# Designing a minibinder against a Cytophagales addiction module component

An arginine in a loop, surrounded by lysines, is the most distinctive residue of this site. The target is an addiction module component from Cytophagales, and the binder is a 94-residue minibinder. All structures and outcomes here are computed predictions, and none has been tested experimentally.

Target sequence: MSAEKMEQALINAKDKLTKLNIEEQLVSEIEWCLGSYTHDHNPAGLYEKGEQAKTALESYKKDNPRKVSKKLLDDLSKALKAQ

Starting binder sequence: MKIKKFDKKKAFELVEKKEYQYEDYEANEIEAIEVEDEKGNTLLVVNTGFELDAYRFVNDELKFVVQYDYDGSIDELIDDAALLREMFEKLEAQ

Modelled complex:
């Protein structure tokens, strides 16, 4: 349940990073972790990348407040806290 | 000040064309009002549950005025009205 929540929040964050064309390496790492999780069901990488995605999107929102919703960030935070 | 509810699906259609942030929401997650001050200025005010966004109408297009962090309800916004007054002050300062 909480790993599935983290997976979905991380997919949404990855999609946002991609559309914003930022954090190209983090996006690649997220994609790898999502694929690995699907295969081995080990969610540890999802939480690690979730923290990194949250930090990146929070930083971007400071200068671009209407390009990243607080909902996206709140979903990430809730999923990380449910770990 | 004249306040009326604005159709949330129509409001969503208008704002999603303007702002990337609305990609993270659905139409049923927002509320909207149309507000007119005593001078005839009109704002569309959208509440996402996380943000409060104000837009003016220019030839049937939206122009951004101001955004607030806001976790209250649209009813609370209407009852107090202080923030609505501030939005019109921001509009006039442009």
């Amino acid at each position: 349940m909480s790993a599935e929540k983290m997976e979905q929040a991380l997919i949404n964050a990855k999609d946002k990073l991609t559309k914003l064309n930022i954090e190209e390496q983090l996006v690649s790492e997220i994609e790898w972790c999502l694929g690995s999780y699907t295969h081995d069901h080990n969610p540890a990488g999802l939480y690690e990348k979730g923290e990194q995605a949250k930090t990146a999107l929070e930083s971007y929102k400071k200068d671009n407040p209407r390009k990243v919703s607080k909902k996206l960030l709140d979903d990430l935070s809730k999923a990380l806290k449910a770990q | 000040m004249k306040i009326k509810k604005f159709d949330k699906k129509k409001a969503f259609e208008l704002v999603e064309k303007k702002e990337y942030q609305y990609e993270d929401y659905e139409a049923n997650e927002i509320e909207a009002i149309e507000v007119e001050d005593e001078k005839g200025n009109t704002l569309l005010v959208v509440n996402t549950g996380f943000e409060l966004d104000a837009y003016r109408f220019v030839n049937d297009e939206l122009k951004f005025v101001v955004q607030y962090d806001y976790d209250g309800s649209i009813d609370e916004l209407i009852d107090d009205a202080a923030l609505l007054r501030e939005m019109f002050e921001k509009l006039e300062a442009q």

The site comprises the target's loop from Pro65 to Ser69, which holds Arg66 and Lys67, and helical residues including Lys16, Lys19, Lys61, Lys70, Lys71 and Asp74. The binder meets it with helix 2, strands 4 and 5, and nearby loops. Each mutant is made from the best design so far and compared with it, and its substitutions are carried forward only if it scores higher.

## Helix 2 and the neighboring strands

Problem: What happens when the binder takes Q21W in helix 2 and F64Y in strand 5?

Solution: The mutant underperforms in silico. In the starting binder, Gln21 forms a backbone-to-backbone hydrogen bond with target Arg66 and lies against Arg66 and Ser69, while binder Phe64 also rests on that arginine. With a bulky indole and an added hydroxyl, the binder has no reliable predicted placement. Crowding around Arg66 is plausible, but either substitution could be responsible.

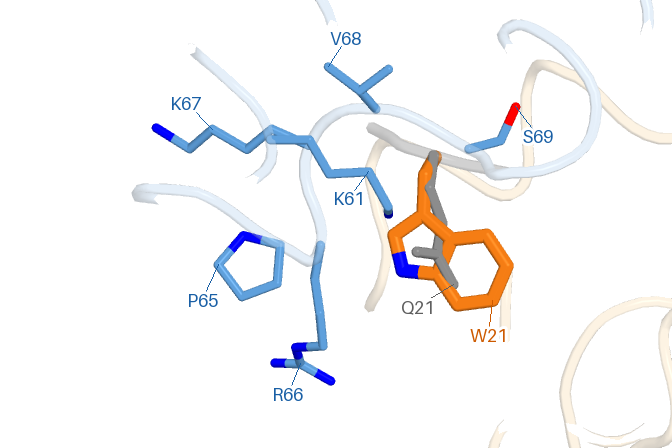
Q21W is shown near target Arg66 and Ser69, with the old side chain gray, the new one orange and target residues blue. Dashes in these pictures mark polar contacts in a single prediction; a bond that most other predictions lack is treated as absent in the text.

Problem: How does the binder fare with two more acids, Q21D in helix 2 and Q67E in strand 5?

Solution: It scores far below the starting design. Binder Gln67 only grazes target Pro65 and Arg66, whereas Gln21 sits directly against that loop. Once both are acidic, the arrangement of the complex is uncertain. Adding negative charge is evidently not enough, even opposite a basic site.

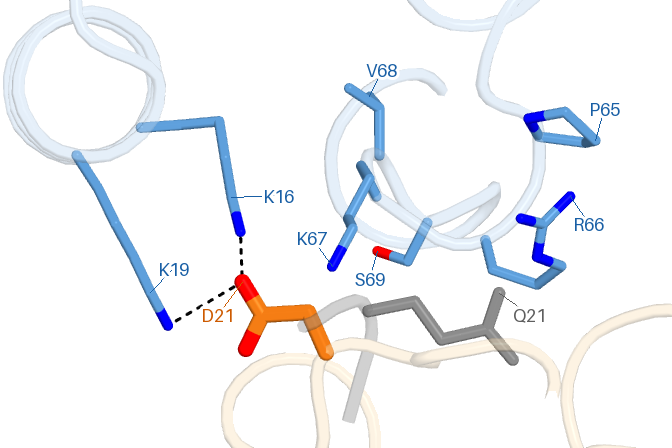
Q21D is shown with target Lys16, Lys19 and the loop from Pro65 to Ser69.

Problem: What comes of pairing D24Y in helix 2 with E51D in strand 4?

Solution: The predicted effect is negative. Binder Asp24 forms a salt bridge with target Lys16 and hydrogen bonds with Ser69, and binder Glu51 hydrogen bonds to the backbone of target Lys70. The mutant cannot be placed with confidence. Tyrosine removes a charge and aspartate shortens an acid's reach, so either might disturb this network.

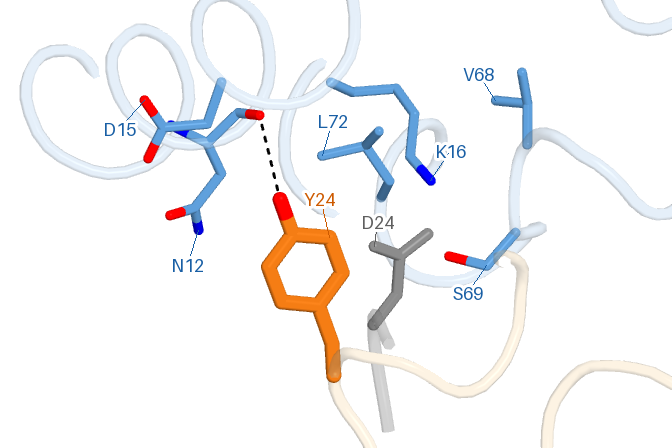
D24Y is shown among target Lys16, Val68, Ser69 and Leu72.

Problem: What if Q21W is combined with E19D, in the loop before helix 2?

Solution: This pair scores below the starting design. Binder Glu19 normally makes a salt bridge with target Arg66, which binder Gln21 also contacts. The mutant yields no dependable complex, so the effects of the shorter acid and the larger ring cannot be separated.

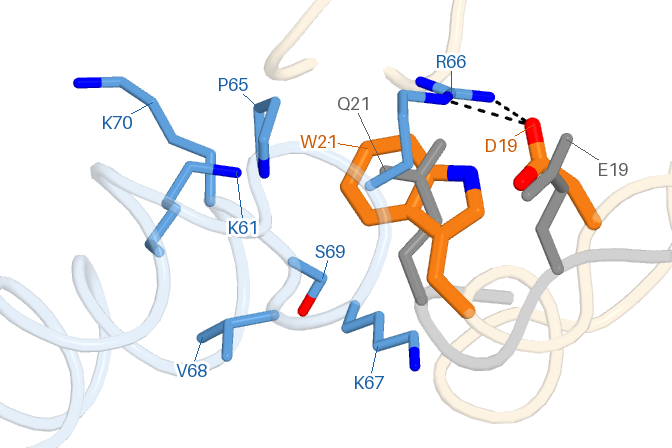
Q21W and E19D are shown near target Arg66, Lys67 and Ser69.

## The loops facing target Lys71

Problem: What does the loop substitution E29W do on its own?

Solution: It has a large negative predicted effect. Binder Glu29 forms a salt bridge with target Lys71, and with tryptophan there the binder's position becomes uncertain. An aromatic ring can lie along a lysine, but here it apparently cannot replace the charge pair.

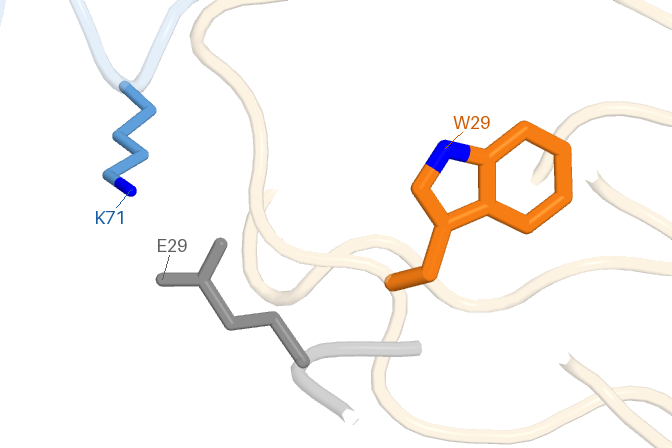
E29W is laid onto the earlier design's pose beside target Lys71.

Problem: How does Y25E, in the loop just after helix 2, compare?

Solution: The mutant underperforms by a wide margin in silico. Binder Tyr25 rests against target Ser69 and Lys71, and no trustworthy arrangement emerges with glutamate. Although an acid could in principle pair with the lysine, this position probably needs the ring's broad surface.

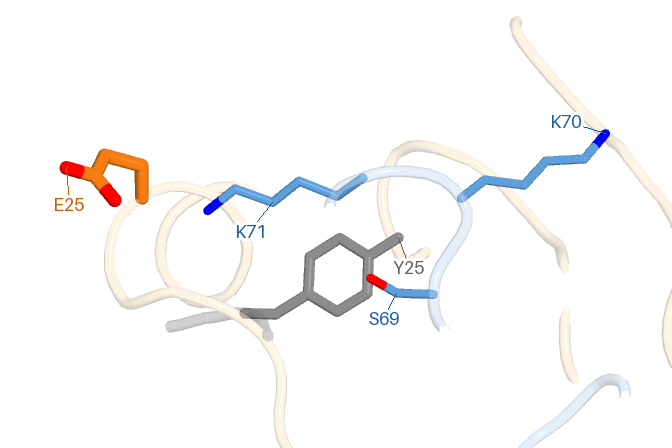
Y25E is laid onto the earlier design's pose beside target Ser69, Lys70 and Lys71.

Problem: What follows from F50Y, in the loop before strand 4, together with E76A in helix 3?

Solution: The mutant outperforms the starting design in silico, and both substitutions are carried forward. Like the phenylalanine before it, binder Tyr50 lies against target Lys70, Lys71 and Asp74. Binder residue 76 has no steady target contact in either form. The hydroxyl may suit the polar surroundings and alanine may favor the helix, but the unchanged contacts do not reveal which matters.

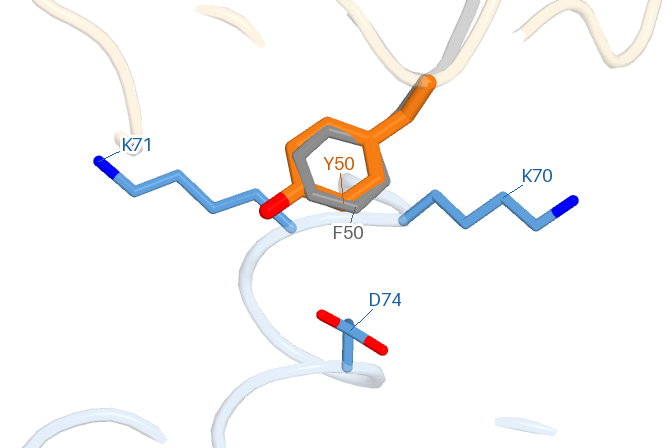
F50Y is shown against target Lys70, Lys71 and Asp74.

## Along the target's Arg66 loop

Problem: What does F64Y in strand 5 do alone?

Solution: It scores far below the best design so far. Binder Phe64 lies against target Arg66, whereas the tyrosine version has no reliable placement. Aromatic rings often pair well with arginine, but this spot seems intolerant of an added polar group.

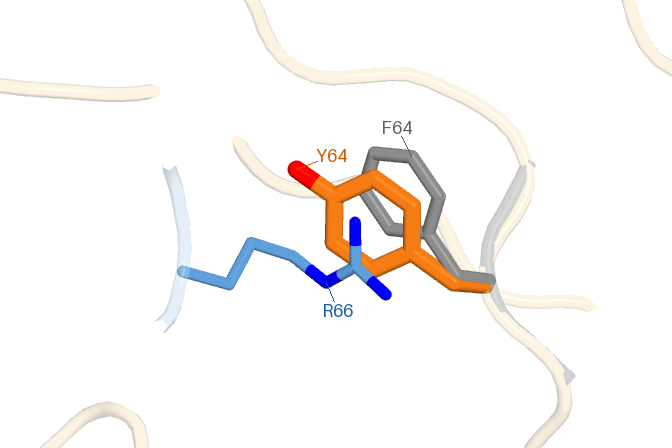
F64Y is laid onto the earlier design's pose next to target Arg66.

Problem: How does helix 2 respond to Q21I?

Solution: The predicted effect is negative. Binder Ile21 keeps the backbone hydrogen bond to target Arg66, still touches Arg66 and Ser69, and also reaches Val68. The added hydrophobic contact brings no net benefit, perhaps because a slender, neutral, polar side chain fits this loop better than a branched one.

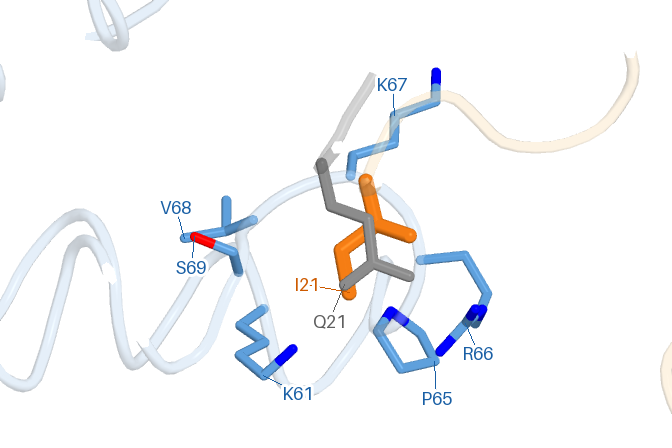
Q21I is shown with target Arg66, Val68 and Ser69.

Problem: What is the effect of Y20D, one position earlier in helix 2?

Solution: The mutant scores above the best design so far and takes its place. Binder Tyr20 lies against target Leu20 and Lys67. The aspartate gives up the leucine, keeps the backbone hydrogen bond to target Lys16, and adds a salt bridge to its contact with Lys67. Pairing with that charge likely outweighs the lost hydrophobic contact.

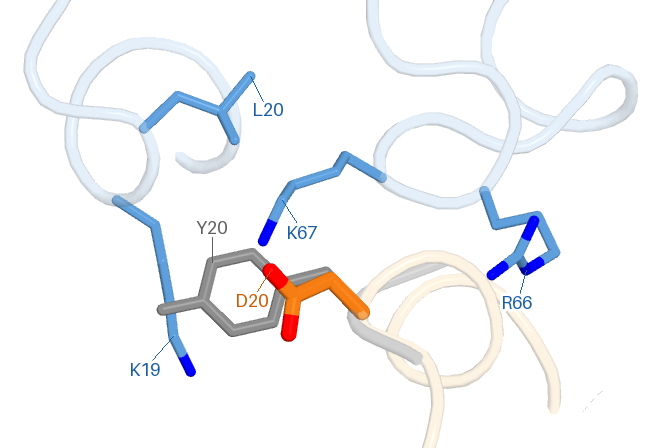
Y20D is shown near target Lys19, Leu20, Arg66 and Lys67.

Problem: What happens when D24G removes a side chain from helix 2?

Solution: The design underperforms heavily in silico. Binder Gly24 retains the backbone hydrogen bond to target Lys71, but loses the aspartate's links to Lys16, Ser69 and Leu72. Binder Gln21 and Tyr25 also lose touch with Ser69, while binder Glu51 trades its hydrogen bond to the target's Lys70 backbone for a salt bridge with Lys61. Asp24 appears to organize its neighbors around the serine.

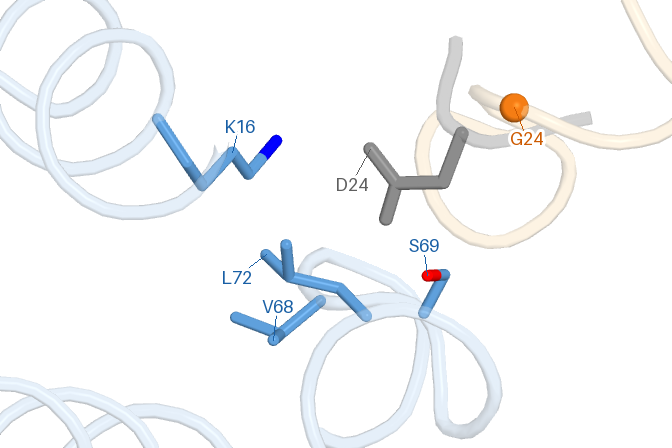
D24G is shown with target Lys16, Val68, Ser69 and Leu72.

Problem: Where does Q21V, a smaller side chain in helix 2, leave the design?

Solution: It scores below the best design so far. Binder Val21 preserves the glutamine's contacts with target Arg66 and Ser69, and the arginine gains a salt bridge from binder Asp53 and a hydrogen bond from binder Tyr55. However, target Lys70 loses its backbone hydrogen bond with binder Glu51 and its close fit against binder Asp69. As with isoleucine, a branched nonpolar residue may seat the helix less well.

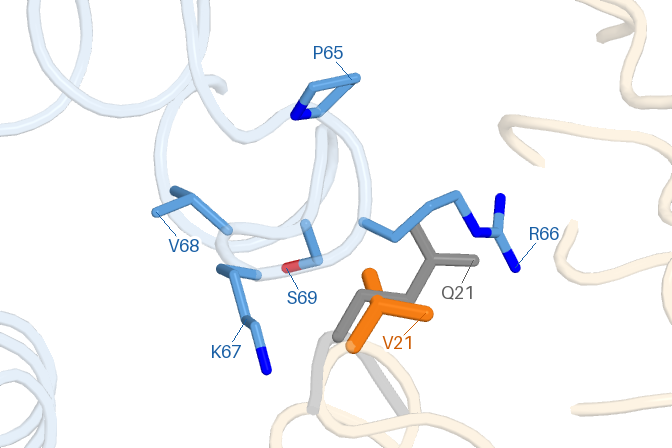
Q21V is shown beside the target loop from Pro65 to Ser69.

## An outlying loop and the contact face

Problem: Does N59G, in a binder loop, make a difference?

Solution: The predicted effect is positive, and the substitution is kept. Neither asparagine nor glycine steadily contacts the target. Elsewhere, binder Glu51 gains a salt bridge with target Lys61 and loses its bond to the Lys70 backbone, while binder Asp24 loses its bond to the target's Ser69 backbone and its contact with Leu72. These shifts do not clearly explain the gain, though glycine may ease the loop's turn.

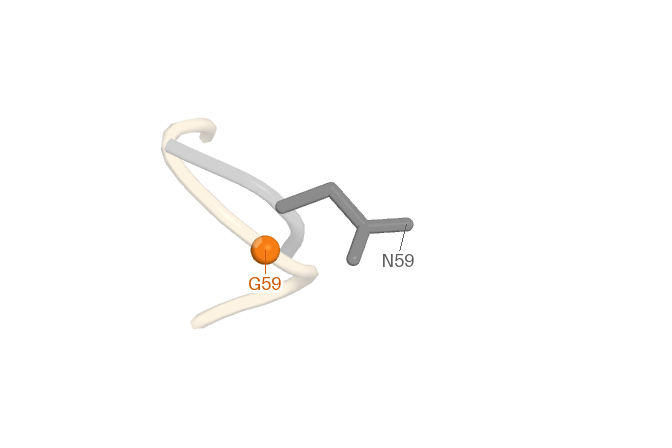
N59G is shown with no target residue close enough to be drawn.

Problem: What does E23W do in helix 2?

Solution: The mutant falls far below the best design so far in silico. Binder Glu23 forms salt bridges with target Lys16 and Lys19, whereas tryptophan merely leans on Lys19. Binder Asp24 and Glu51 regain their bonds to the target backbone, but Tyr50 loses a hydrogen bond it has by now formed with target Asp74. The missing charge between the lysines is the likeliest cause.

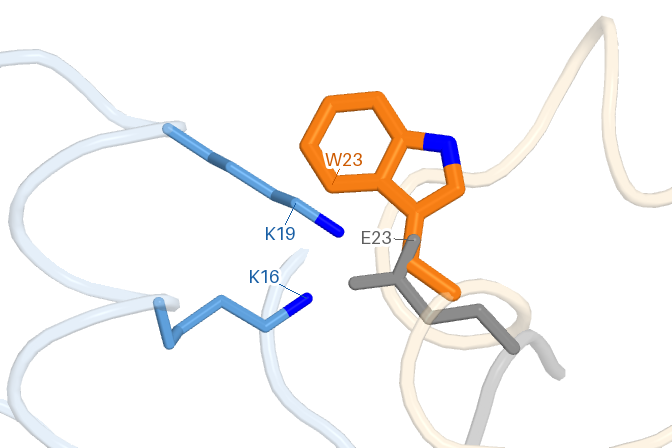
E23W is shown with target Lys16 and Lys19.

Problem: How does Q21I fare now that the binder carries Y20D and N59G?

Solution: Its predicted effect is strongly negative. Binder Ile21 touches the target from Arg66 through Ser69, but this time lacks the backbone hydrogen bond to Arg66. Binder Asp24 regains contact with target Leu72, and binder Glu51 loses its salt bridge with target Lys61. These lost polar links may explain the larger penalty in this background.

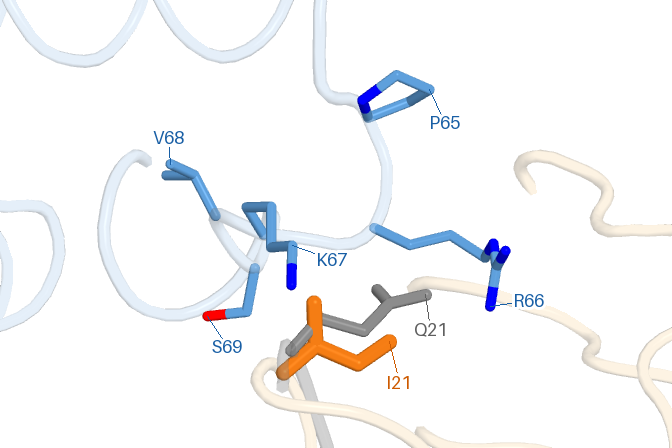
Q21I is shown along target Arg66, Lys67, Val68 and Ser69.

Problem: What results from placing an acid in strand 5 with F64D?

Solution: The mutant greatly underperforms in silico. Aspartate removes the ring that rests on target Arg66, and the modelled complex becomes unreliable. Together with F64Y, this suggests that the position prefers a nonpolar ring, even over a complementary charge.

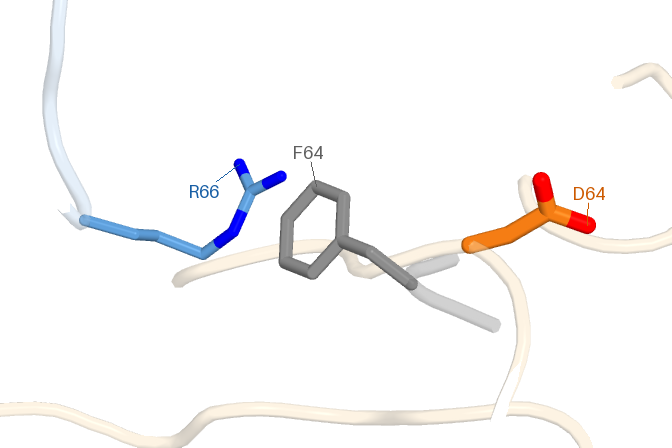
F64D is laid onto the earlier design's pose beside target Arg66.

## The whole interface

The best design overall carries Y20D, F50Y, N59G and E76A. It scores far above the starting design, and its interface is predicted with confidence.

Final binder sequence: MKIKKFDKKKAFELVEKKEDQYEDYEANEIEAIEVEDEKGNTLLVVNTGYELDAYRFVGDELKFVVQYDYDGSIDALIDDAALLREMFEKLEAQ

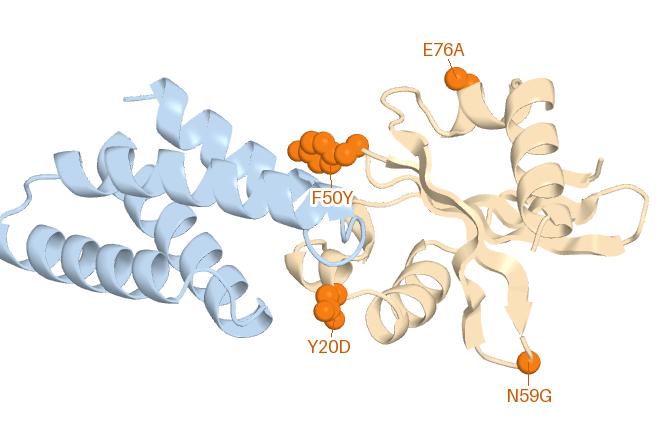
The final complex is shown with the target pale blue, the binder pale orange and the side chains that differ from the start as orange spheres.

The predictions favor acids placed to meet particular basic residues of the target: binder Glu19 with Arg66, Glu23 with Lys16 and Lys19, Glu29 with Lys71, Glu51 with Lys61, and Asp69 with Lys70. Of these, only Glu23 and Glu29 are supported by single substitutions. Binder Asp24 is favored for hydrogen bonding to target Ser69, and binder Asp20 beside target Lys67, although that salt bridge does not persist in the final model.

Among the acids, the predictions favor neutral binder residues that fit the target's shape: Gln21 along the Arg66 loop, Phe64 against Arg66, Tyr25 over Ser69 and Lys71, and a ring at position 50 near Asp74. Tyr50 is supported only jointly with Ala76, which, like the favored Gly59, makes no steady target contact.

The substitutions to avoid, according to the predictions, are acids at binder positions 25 and 64, tyrosine at 64, tryptophan at 23 or 29, glycine at 24, and isoleucine or valine at 21.